The target is a putative endonuclease III from Eremococcus coleocola: MVLSDKAAYDFLQKIMKLYPQAQPQLIYENAFQLVVALILSARTSDQALAKITPTLFTRYPTPADLAQSKPTEIEAYINQIGLYHQKAKYLYQTGQILVDQFEGQVPATRDDLMKLAGIGRKSANLVLLKAFNIPAFAVDSHIQRIAYHHSLVSPGASLLKIENRVCQLLEADQWGHAHQAMIEFGRHHCRPGGRGDCLTCFK

The starting design is a 76-residue minibinder: SPENWTPEDRRAARRLRRAMRAALREARRRAGGREMDRQEIAQVRWKAAKRLLGPGATPQQIEVAIYVNREVMREQ

Predicted structure:
Amino acid sequence: MVLSDKAAYDFLQKIMKLYPQAQPQLIYENAFQLVVALILSARTSDQALAKITPTLFTRYPTPADLAQSKPTEIEAYINQIGLYHQKAKYLYQTGQILVDQFEGQVPATRDDLMKLAGIGRKSANLVLLKAFNIPAFAVDSHIQRIAYHHSLVSPGASLLKIENRVCQLLEADQWGHAHQAMIEFGRHHCRPGGRGDCLTCFK
Amino acid sequence: SPENWTPEDRRAARRLRRAMRAALREARRRAGGREMDRQEIAQVRWKAAKRLLGPGATPQQIEVAIYVNREVMREQ
């Protein structure tokens, strides 16, 4: 049974109050570095990324530097992480797209960001939010699990339906905090394979 | 609070409302009949507010401007 709008809003507010200072842990200085980090983040820990990104960002400070390289050269900087052949190809292709189509600048719309190799809807929303401070909401596996487990949406609802549900319930300036707070709630209370009694933690 | 809005505040809110409405009309035209989702609508409004306030506007100033616009327009 799907929660009413009021009950779902109250639930989201409880999570946000539990994690009032939720912060992301990715390291980046600009939109391009965030795009690169997000491409690399697939099935890779933040700790593993932190070990490689300083050297990688020094070698490839701009999209042009990626575009003027080649996948095999890029691999040398990221071969410690999984899927590095495909990720190097994505970085090279993304560099080319940014140079050829966007004048070397990371674009600030979801549709244009999704033209970048290795950037899907979730990553595009994170770039908008974190690099441009444009309101956006990204759904990850923690948020998906919470949405099903706590009846924010019907069982089996699409990721887009989860996204729309949260964005309808909250004001746009709350979306970034809700995203990060729900991730923390999923890490600490609503864990994979656990029982569905997460609300006992709110008492 | 609404009782604290000056005439200047109300004028600024009306300018912002017009700018956001114009930006939404343009965005809908470019979408060609596709329904825009809530994020796209919020982003169009946010960008319109940033453009009106100027390149030095902070994210907080932009969010406050949108909030004030919503509250002033609600009184009308």
């Amino acid at each position: 049974m799907v929660l009413s709008d009021k009950a779902a809003y109250d639930f989201l507010q409880k999570i946000m109050k539990l994690y009032p200072q939720a912060q992301p842990q990715l390291i980046y200085e600009n939109a391009f570095q965030l795009v690169v980090a997000l491409i690399l983040s697939a099935r890779t820990s933040d700790q593993a990324l932190a070990k490689i990104t300083p050297t990688l960002f020094t070698r490839y400070p701009t999209p042009a530097d990626l575009a003027q390289s080649k996948p095999t050269e890029i691999e040398a900087y990221i071969n410690q992480i999984g899927l590095y052949h495909q990720k190097a190809k994505y970085l090279y292709q993304t560099g080319q797209i940014l140079v050829d189509q966007f004048e070397g600048q990371v674009p600030a719309t979801r549709d244009d960001l999704m033209k970048l190799a290795g950037i899907g809807r979730k990553s595009a929303n994170l770039v908008l939010l974190k690099a441009f401070n444009i309101p956006a909401f990204a759904v990850d596996s923690h948020i998906q699990r919470i949405a099903y487990h706590h009846s924010l949406v019907s069982p089996g609802a699409s990721l887009l339906k989860i996204e729309n549900r949260v964005c309808q319930l909250l004001e746009a300036d709350q979306w970034g905090h809700a995203h990060q707070a729900m991730i923390e709630f999923g890490r600490h209370h609503c864990r994979p394979g656990g029982r569905g009694d997460c609300l006992t933690c709110f008492k | 609070s609404p009782e604290n809005w000056t005439p200047e505040d109300r004028r600024a809110a009306r300018r912002l409302r017009r700018a956001m409405r114009a930006a939404l009309r343009e965005a809908r035209r470019r979408a060609g009949g596709r329904e825009m989702d809530r994020q796209e609508i919020a982003q169009v409004r946010w960008k319109a507010a940033k453009r009106l306030l100027g390149p030095g506007a902070t994210p907080q100033q932009i969010e406050v401007a949108i909030y004030v616009n919503r509250e002033v327009m609600r009184e009308q």

The site combines a target loop, N133 to F137, with the neighbouring helices. I134, P135, A136, F137, C167 and W175 offer nonpolar surface, while charge comes from basic R110 and R121 and acidic D111, E163, E171 and D173. The binder meets it mainly through helix 2, with further contacts from the preceding loop and helix 3.

All structures and changes in binding described here are predictions, not measurements. Each mutant is made from, and compared with, the best design so far, called the reference.

## Mutant 1: D37H + E63R

Binder D37, just before helix 2, forms salt bridges with target R110 and R121, while E63 on helix 3 lies against the like-charged target D173. Predicted affinity falls sharply. The mutant cannot be placed reliably on the target. Losing the charge at position 37 is a plausible cause, though the replacements are not tested separately.

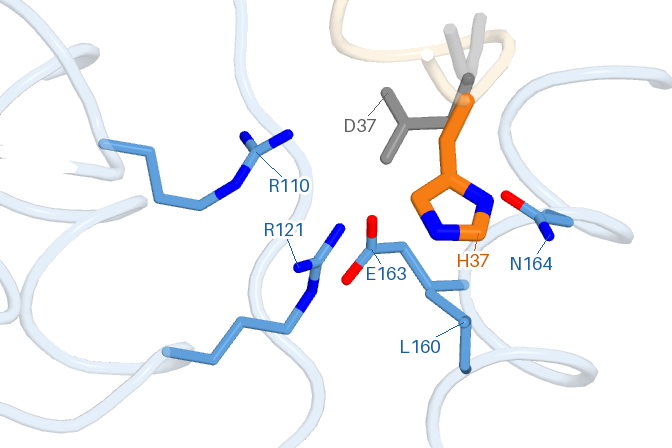
D37H near target R110, R121 and E163, with the old side chain gray, the new one orange and target residues blue. Throughout, dashed lines are the polar contacts of just the one model drawn; a bond that most other predictions lack is treated as absent in the text.

## Mutant 2: R38E + R70M

Binder R38 rests against target C167 and Q168, and binder R70 pairs with target E171. Predicted binding is much weaker. No dependable pose emerges, but removing two positive charges and adding a negative one probably suits this acidic stretch poorly.

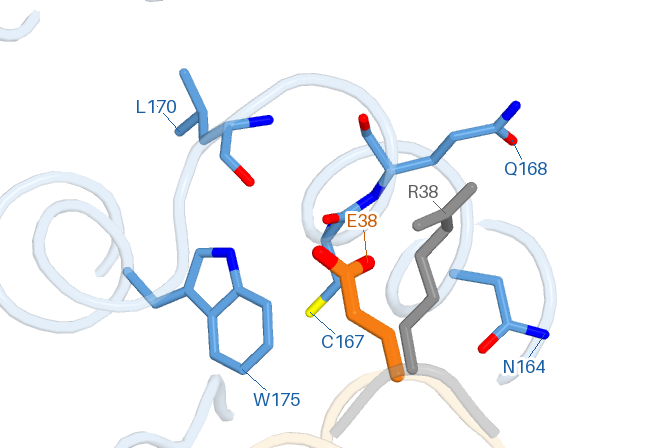
R38E overlaid on the reference pose, near target C167, Q168 and W175.

## Mutant 3: Q39Y

Q39, on binder helix 2, sits among target A136, F137, E163, C167 and W175, hydrogen bonding to E163 and the F137 backbone. The tyrosine mutant is a far poorer predicted binder. Its placement is uncertain; a large, rigid ring may simply not fit this pocket.

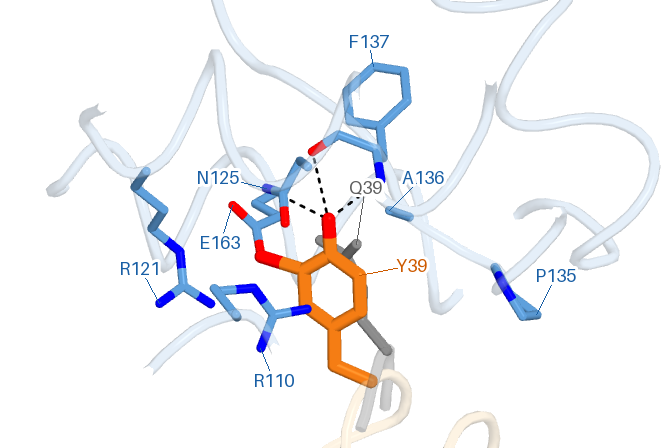
Q39Y with target N125, A136, F137 and E163.

## Mutant 4: D37Y + W46R

Binder D37 pairs with the target arginines, and W46 on helix 2 covers target N133, I134 and P135. Predicted affinity decreases greatly. Without a trustworthy pose, the lost salt bridges and the lost aromatic cover are both candidate explanations.

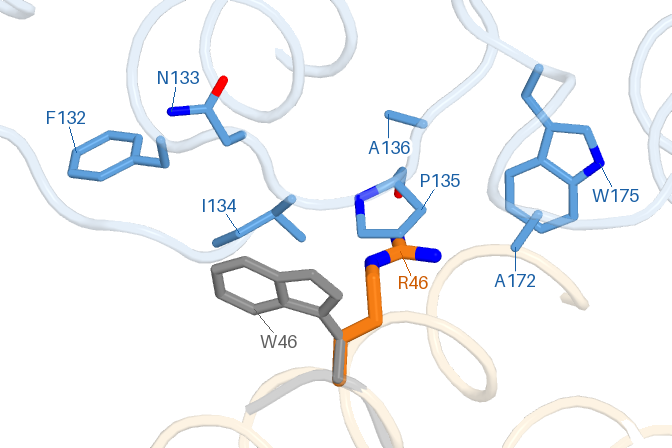
W46R superimposed on the reference pose, beside target N133, I134 and P135.

## Mutant 5: R38F + Q43V

On binder helix 2, R38 contacts target C167 and Q168, while Q43 touches target I134 and hydrogen bonds to the P135 backbone. This mutant is far inferior by the score and has no convincing pose. Valine's side chain cannot make that hydrogen bond, although the phenylalanine may also contribute.

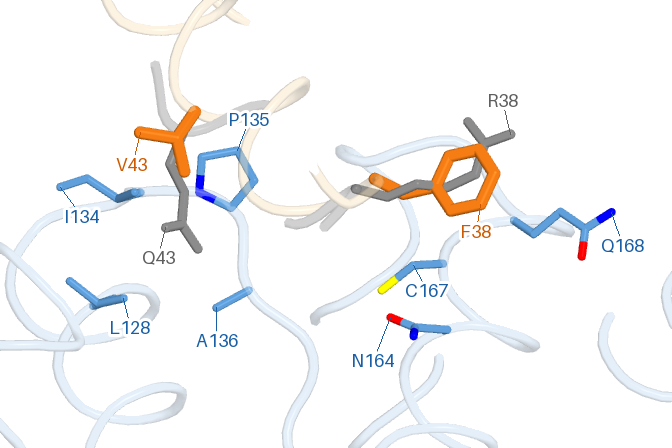
R38F + Q43V with target I134, P135, C167 and Q168.

## Mutant 6: E40V + P59R

Binder E40 makes a salt bridge with target R110, and P59 on helix 3 leans on target N133. Predicted affinity falls a long way. The new contacts cannot be read reliably, but losing the charge pair or crowding the target loop with arginine could be responsible.

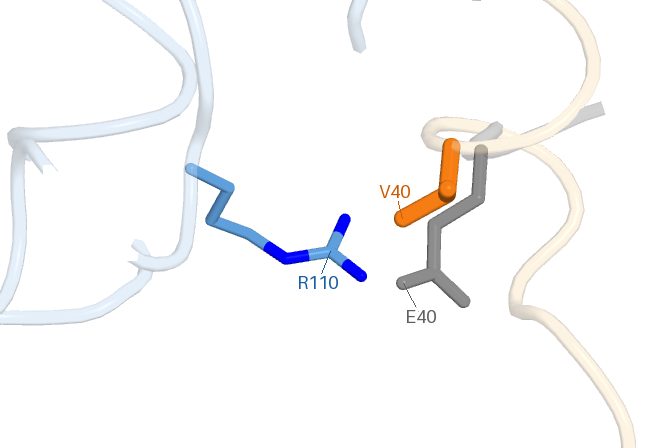
E40V laid onto the reference pose, beside target R110.

## Mutant 7: R38Y + E40R

Binder R38 lies along target C167 and Q168, and binder E40 pairs with target R110, close to D111. The result is much weaker predicted binding, with no settled pose. Reversing the charge beside R110 likely creates repulsion; the tyrosine's share is unknown.

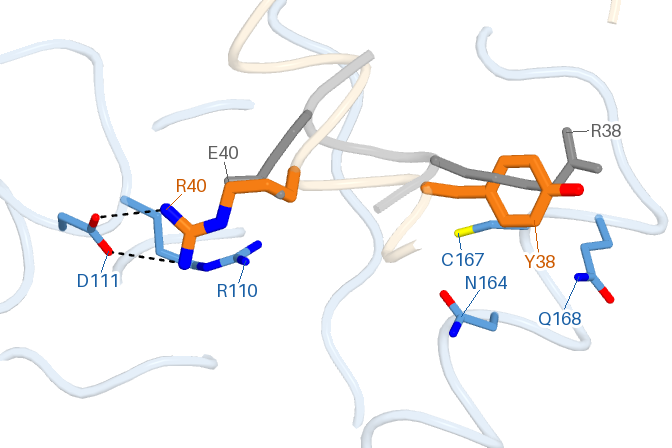
R38Y + E40R with target R110, D111, C167 and Q168.

## Mutant 8: Q39N + P59V

Binder Q39 reaches into the pocket to bond with target F137 and E163, while binder P59 touches target N133. Predicted affinity decreases steeply, and the binding geometry is unresolved. Asparagine may be too short to fill the pocket, though an effect of the valine cannot be excluded.

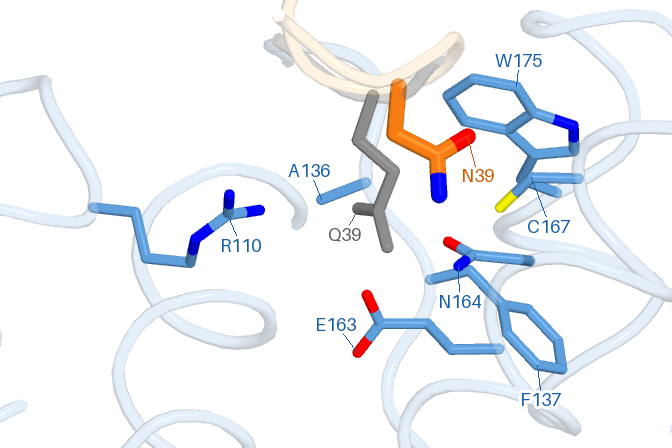
Q39N overlaid on the reference pose, among target A136, F137, E163 and W175.

## Mutant 9: D37Y

Here binder D37, the partner of target R110 and R121, is replaced alone. The mutant is a much poorer predicted binder, so the starting design remains the reference. There is no reliable pose, but this replacement evidently does the damage even without W46R. Together with mutant 1, it suggests that a small acid suits this position better than a ring.

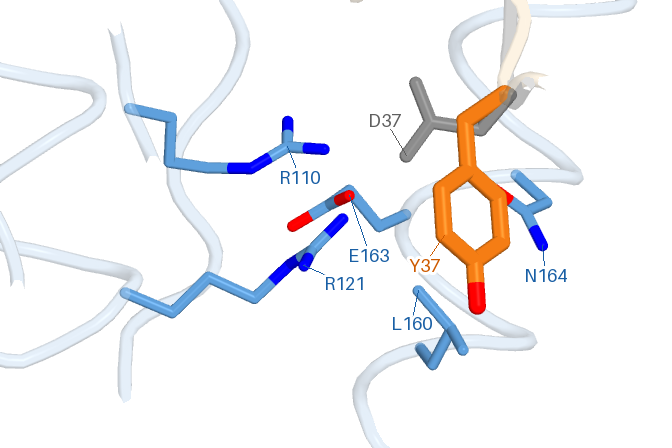
D37Y placed on the reference pose, near target R110, R121 and E163.

## Mutant 10: Q39M

Binder Q39 provides both packing in the pocket and hydrogen bonds to target F137 and E163. With methionine, predicted affinity rises, and this becomes the reference.

M39 gives up the hydrogen bonds but lies against target A136, F137, E163 and W175. Elsewhere, binder R70 settles against target E171, while binder D37 and E40 lose their salt bridges to R110 in this model. Methionine is flexible, unbranched and about as long as glutamine, unlike tyrosine or asparagine, so shape and nonpolar contact probably matter more here than hydrogen bonding.

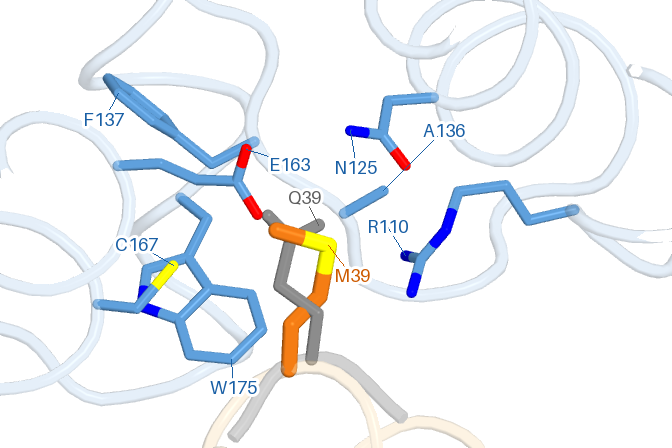
Q39M among target A136, F137, E163 and W175.

## Mutant 11: K50Q + Q60R

Neither K50 on binder helix 2 nor Q60 on helix 3 touches the target consistently. Predicted binding is stronger, and both replacements join Q39M in the reference.

Q50 hydrogen bonds to the backbone of target F132 and N133, whereas R60 finds no lasting partner. Binder R38, Q43 and I66 gain contacts with target W175, N125 and D173, respectively; M39 loses F137, and W46 loses its packing against N133 and I134. The new backbone bonds are the likeliest explanation, but the pair does not isolate them.

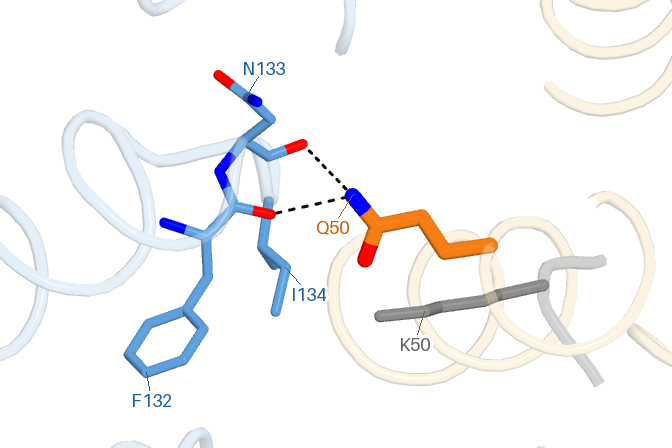
K50Q beside target F132, N133 and I134.

## Mutant 12: E40D + K47L

In the current reference, binder E40 again pairs with target R110, and binder K47 bonds to the target A108 backbone and touches I134. Predicted affinity is essentially unchanged, and neither replacement is kept.

D40 preserves the salt bridge, while L47 keeps I134 but loses the hydrogen bond. New contacts from binder Q43 to target R110 and from binder W46 to target I134 may offset that loss.

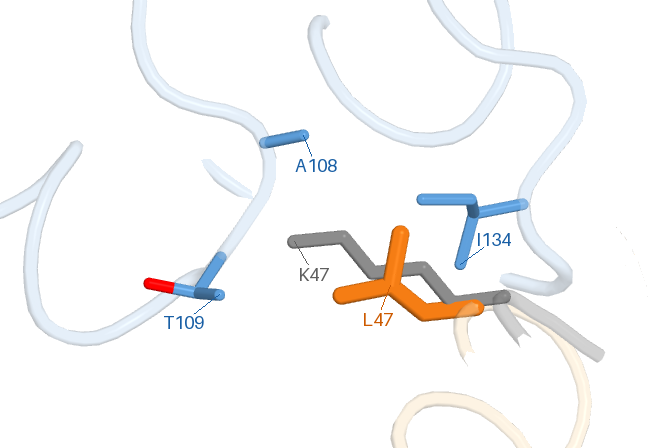
K47L near target A108, T109 and I134.

## Mutant 13: K47R + N69Q

Binder K47 spans target A108 and I134, and N69 on helix 3 only grazes target A172. Predicted affinity increases, and both replacements are carried forward.

R47 retains lysine's contacts and adds packing against target T109, while Q69 merely brushes P135. The broader guanidinium group may cover this patch better, although a contribution from Q69 remains possible.

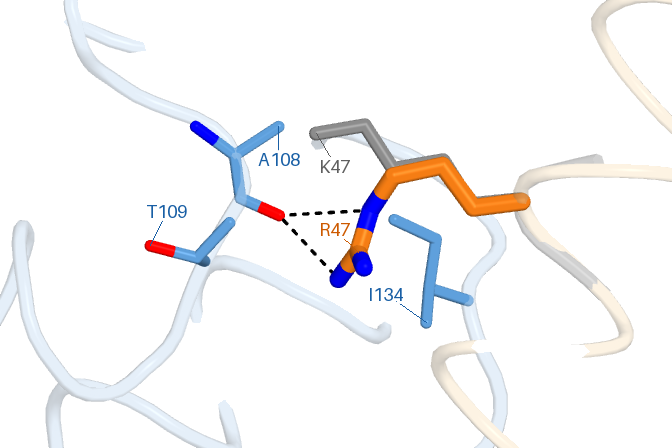
K47R near target A108, T109 and I134.

## Mutant 14: W46F + I66E

Binder W46 now hydrogen bonds to the target N133 backbone and covers I134 and P135, while binder I66 rests on target D173. The mutant is inferior by the score, and the reference stands.

F46 lacks the indole NH and keeps only the P135 contact. E66 still touches D173 but brings a like charge to it. Either change could explain the decline.

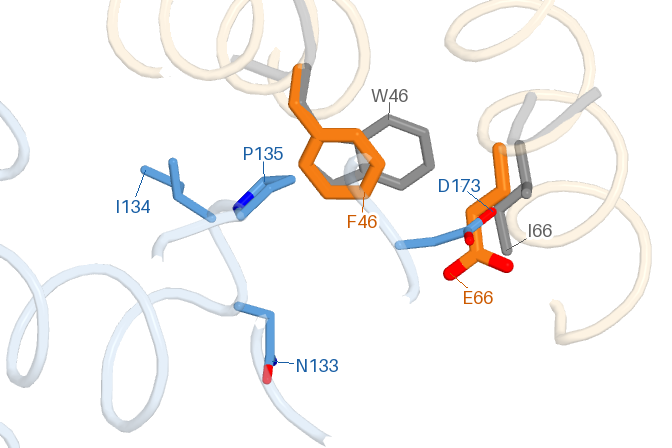
W46F + I66E with target N133, I134, P135 and D173.

## Mutant 15: R38E + M39F

Binder R38 bonds to the target C167 backbone and lies against Q168 and W175; binder M39 nestles among target N125, A136, E163, C167 and W175. Predicted binding is far weaker, leaving the reference unchanged. No credible pose is found. A ring at position 39 may again be too bulky, but every mutant lacking R38 also fares badly, so the cause is ambiguous.

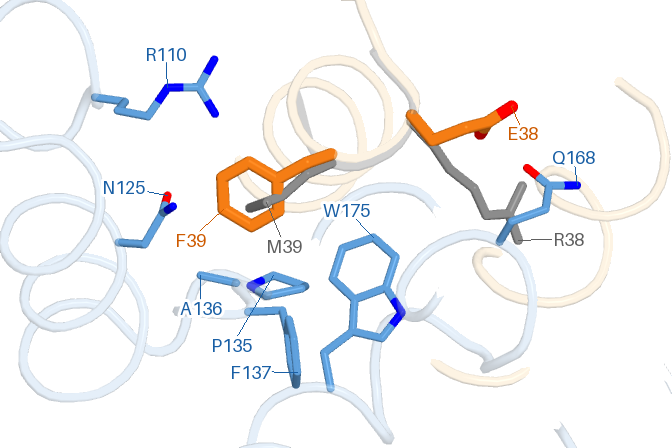
R38E + M39F overlaid on the reference pose, with target N125, A136, Q168 and W175.

## The final design

The best design is mutant 13, carrying Q39M + K47R + K50Q + Q60R + N69Q. It is a far better predicted binder than the start, with a confidently modelled interface.

Its sequence is: SPENWTPEDRRAARRLRRAMRAALREARRRAGGREMDRMEIAQVRWRAAQRLLGPGATPRQIEVAIYVQREVMREQ

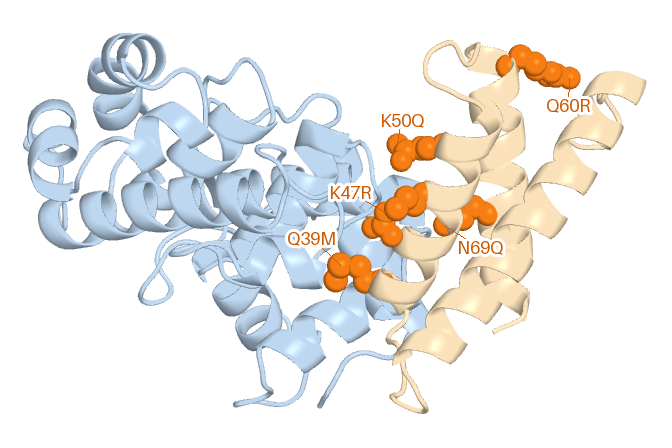
The final complex, with the target pale blue, the binder pale orange and side chains that differ from the start as orange spheres.

## What this target wants

The predictions favor an interface carried by binder helix 2. Position 39 wants a flexible, nonpolar side chain in the pocket by target A136 and W175; methionine there is the only gain traced to a single replacement. Further along, the favored design combines packing with hydrogen bonds to target backbone: R38 to C167, Q43 to P135, W46 to N133, R47 to A108, and Q50 to F132 and N133. Evidence for these positions comes from paired replacements and is less direct.

Around that core, the predictions favor complementary charge: binder D37 facing target R121, an acid at position 40 facing R110, and binder R70 and R74 facing D173 and E171. They argue against rings at positions 37 and 39 and, less certainly, against shortening residue 39, replacing R38, Q43 or W46, removing the acid at 40, or adding one at 66 beside target D173.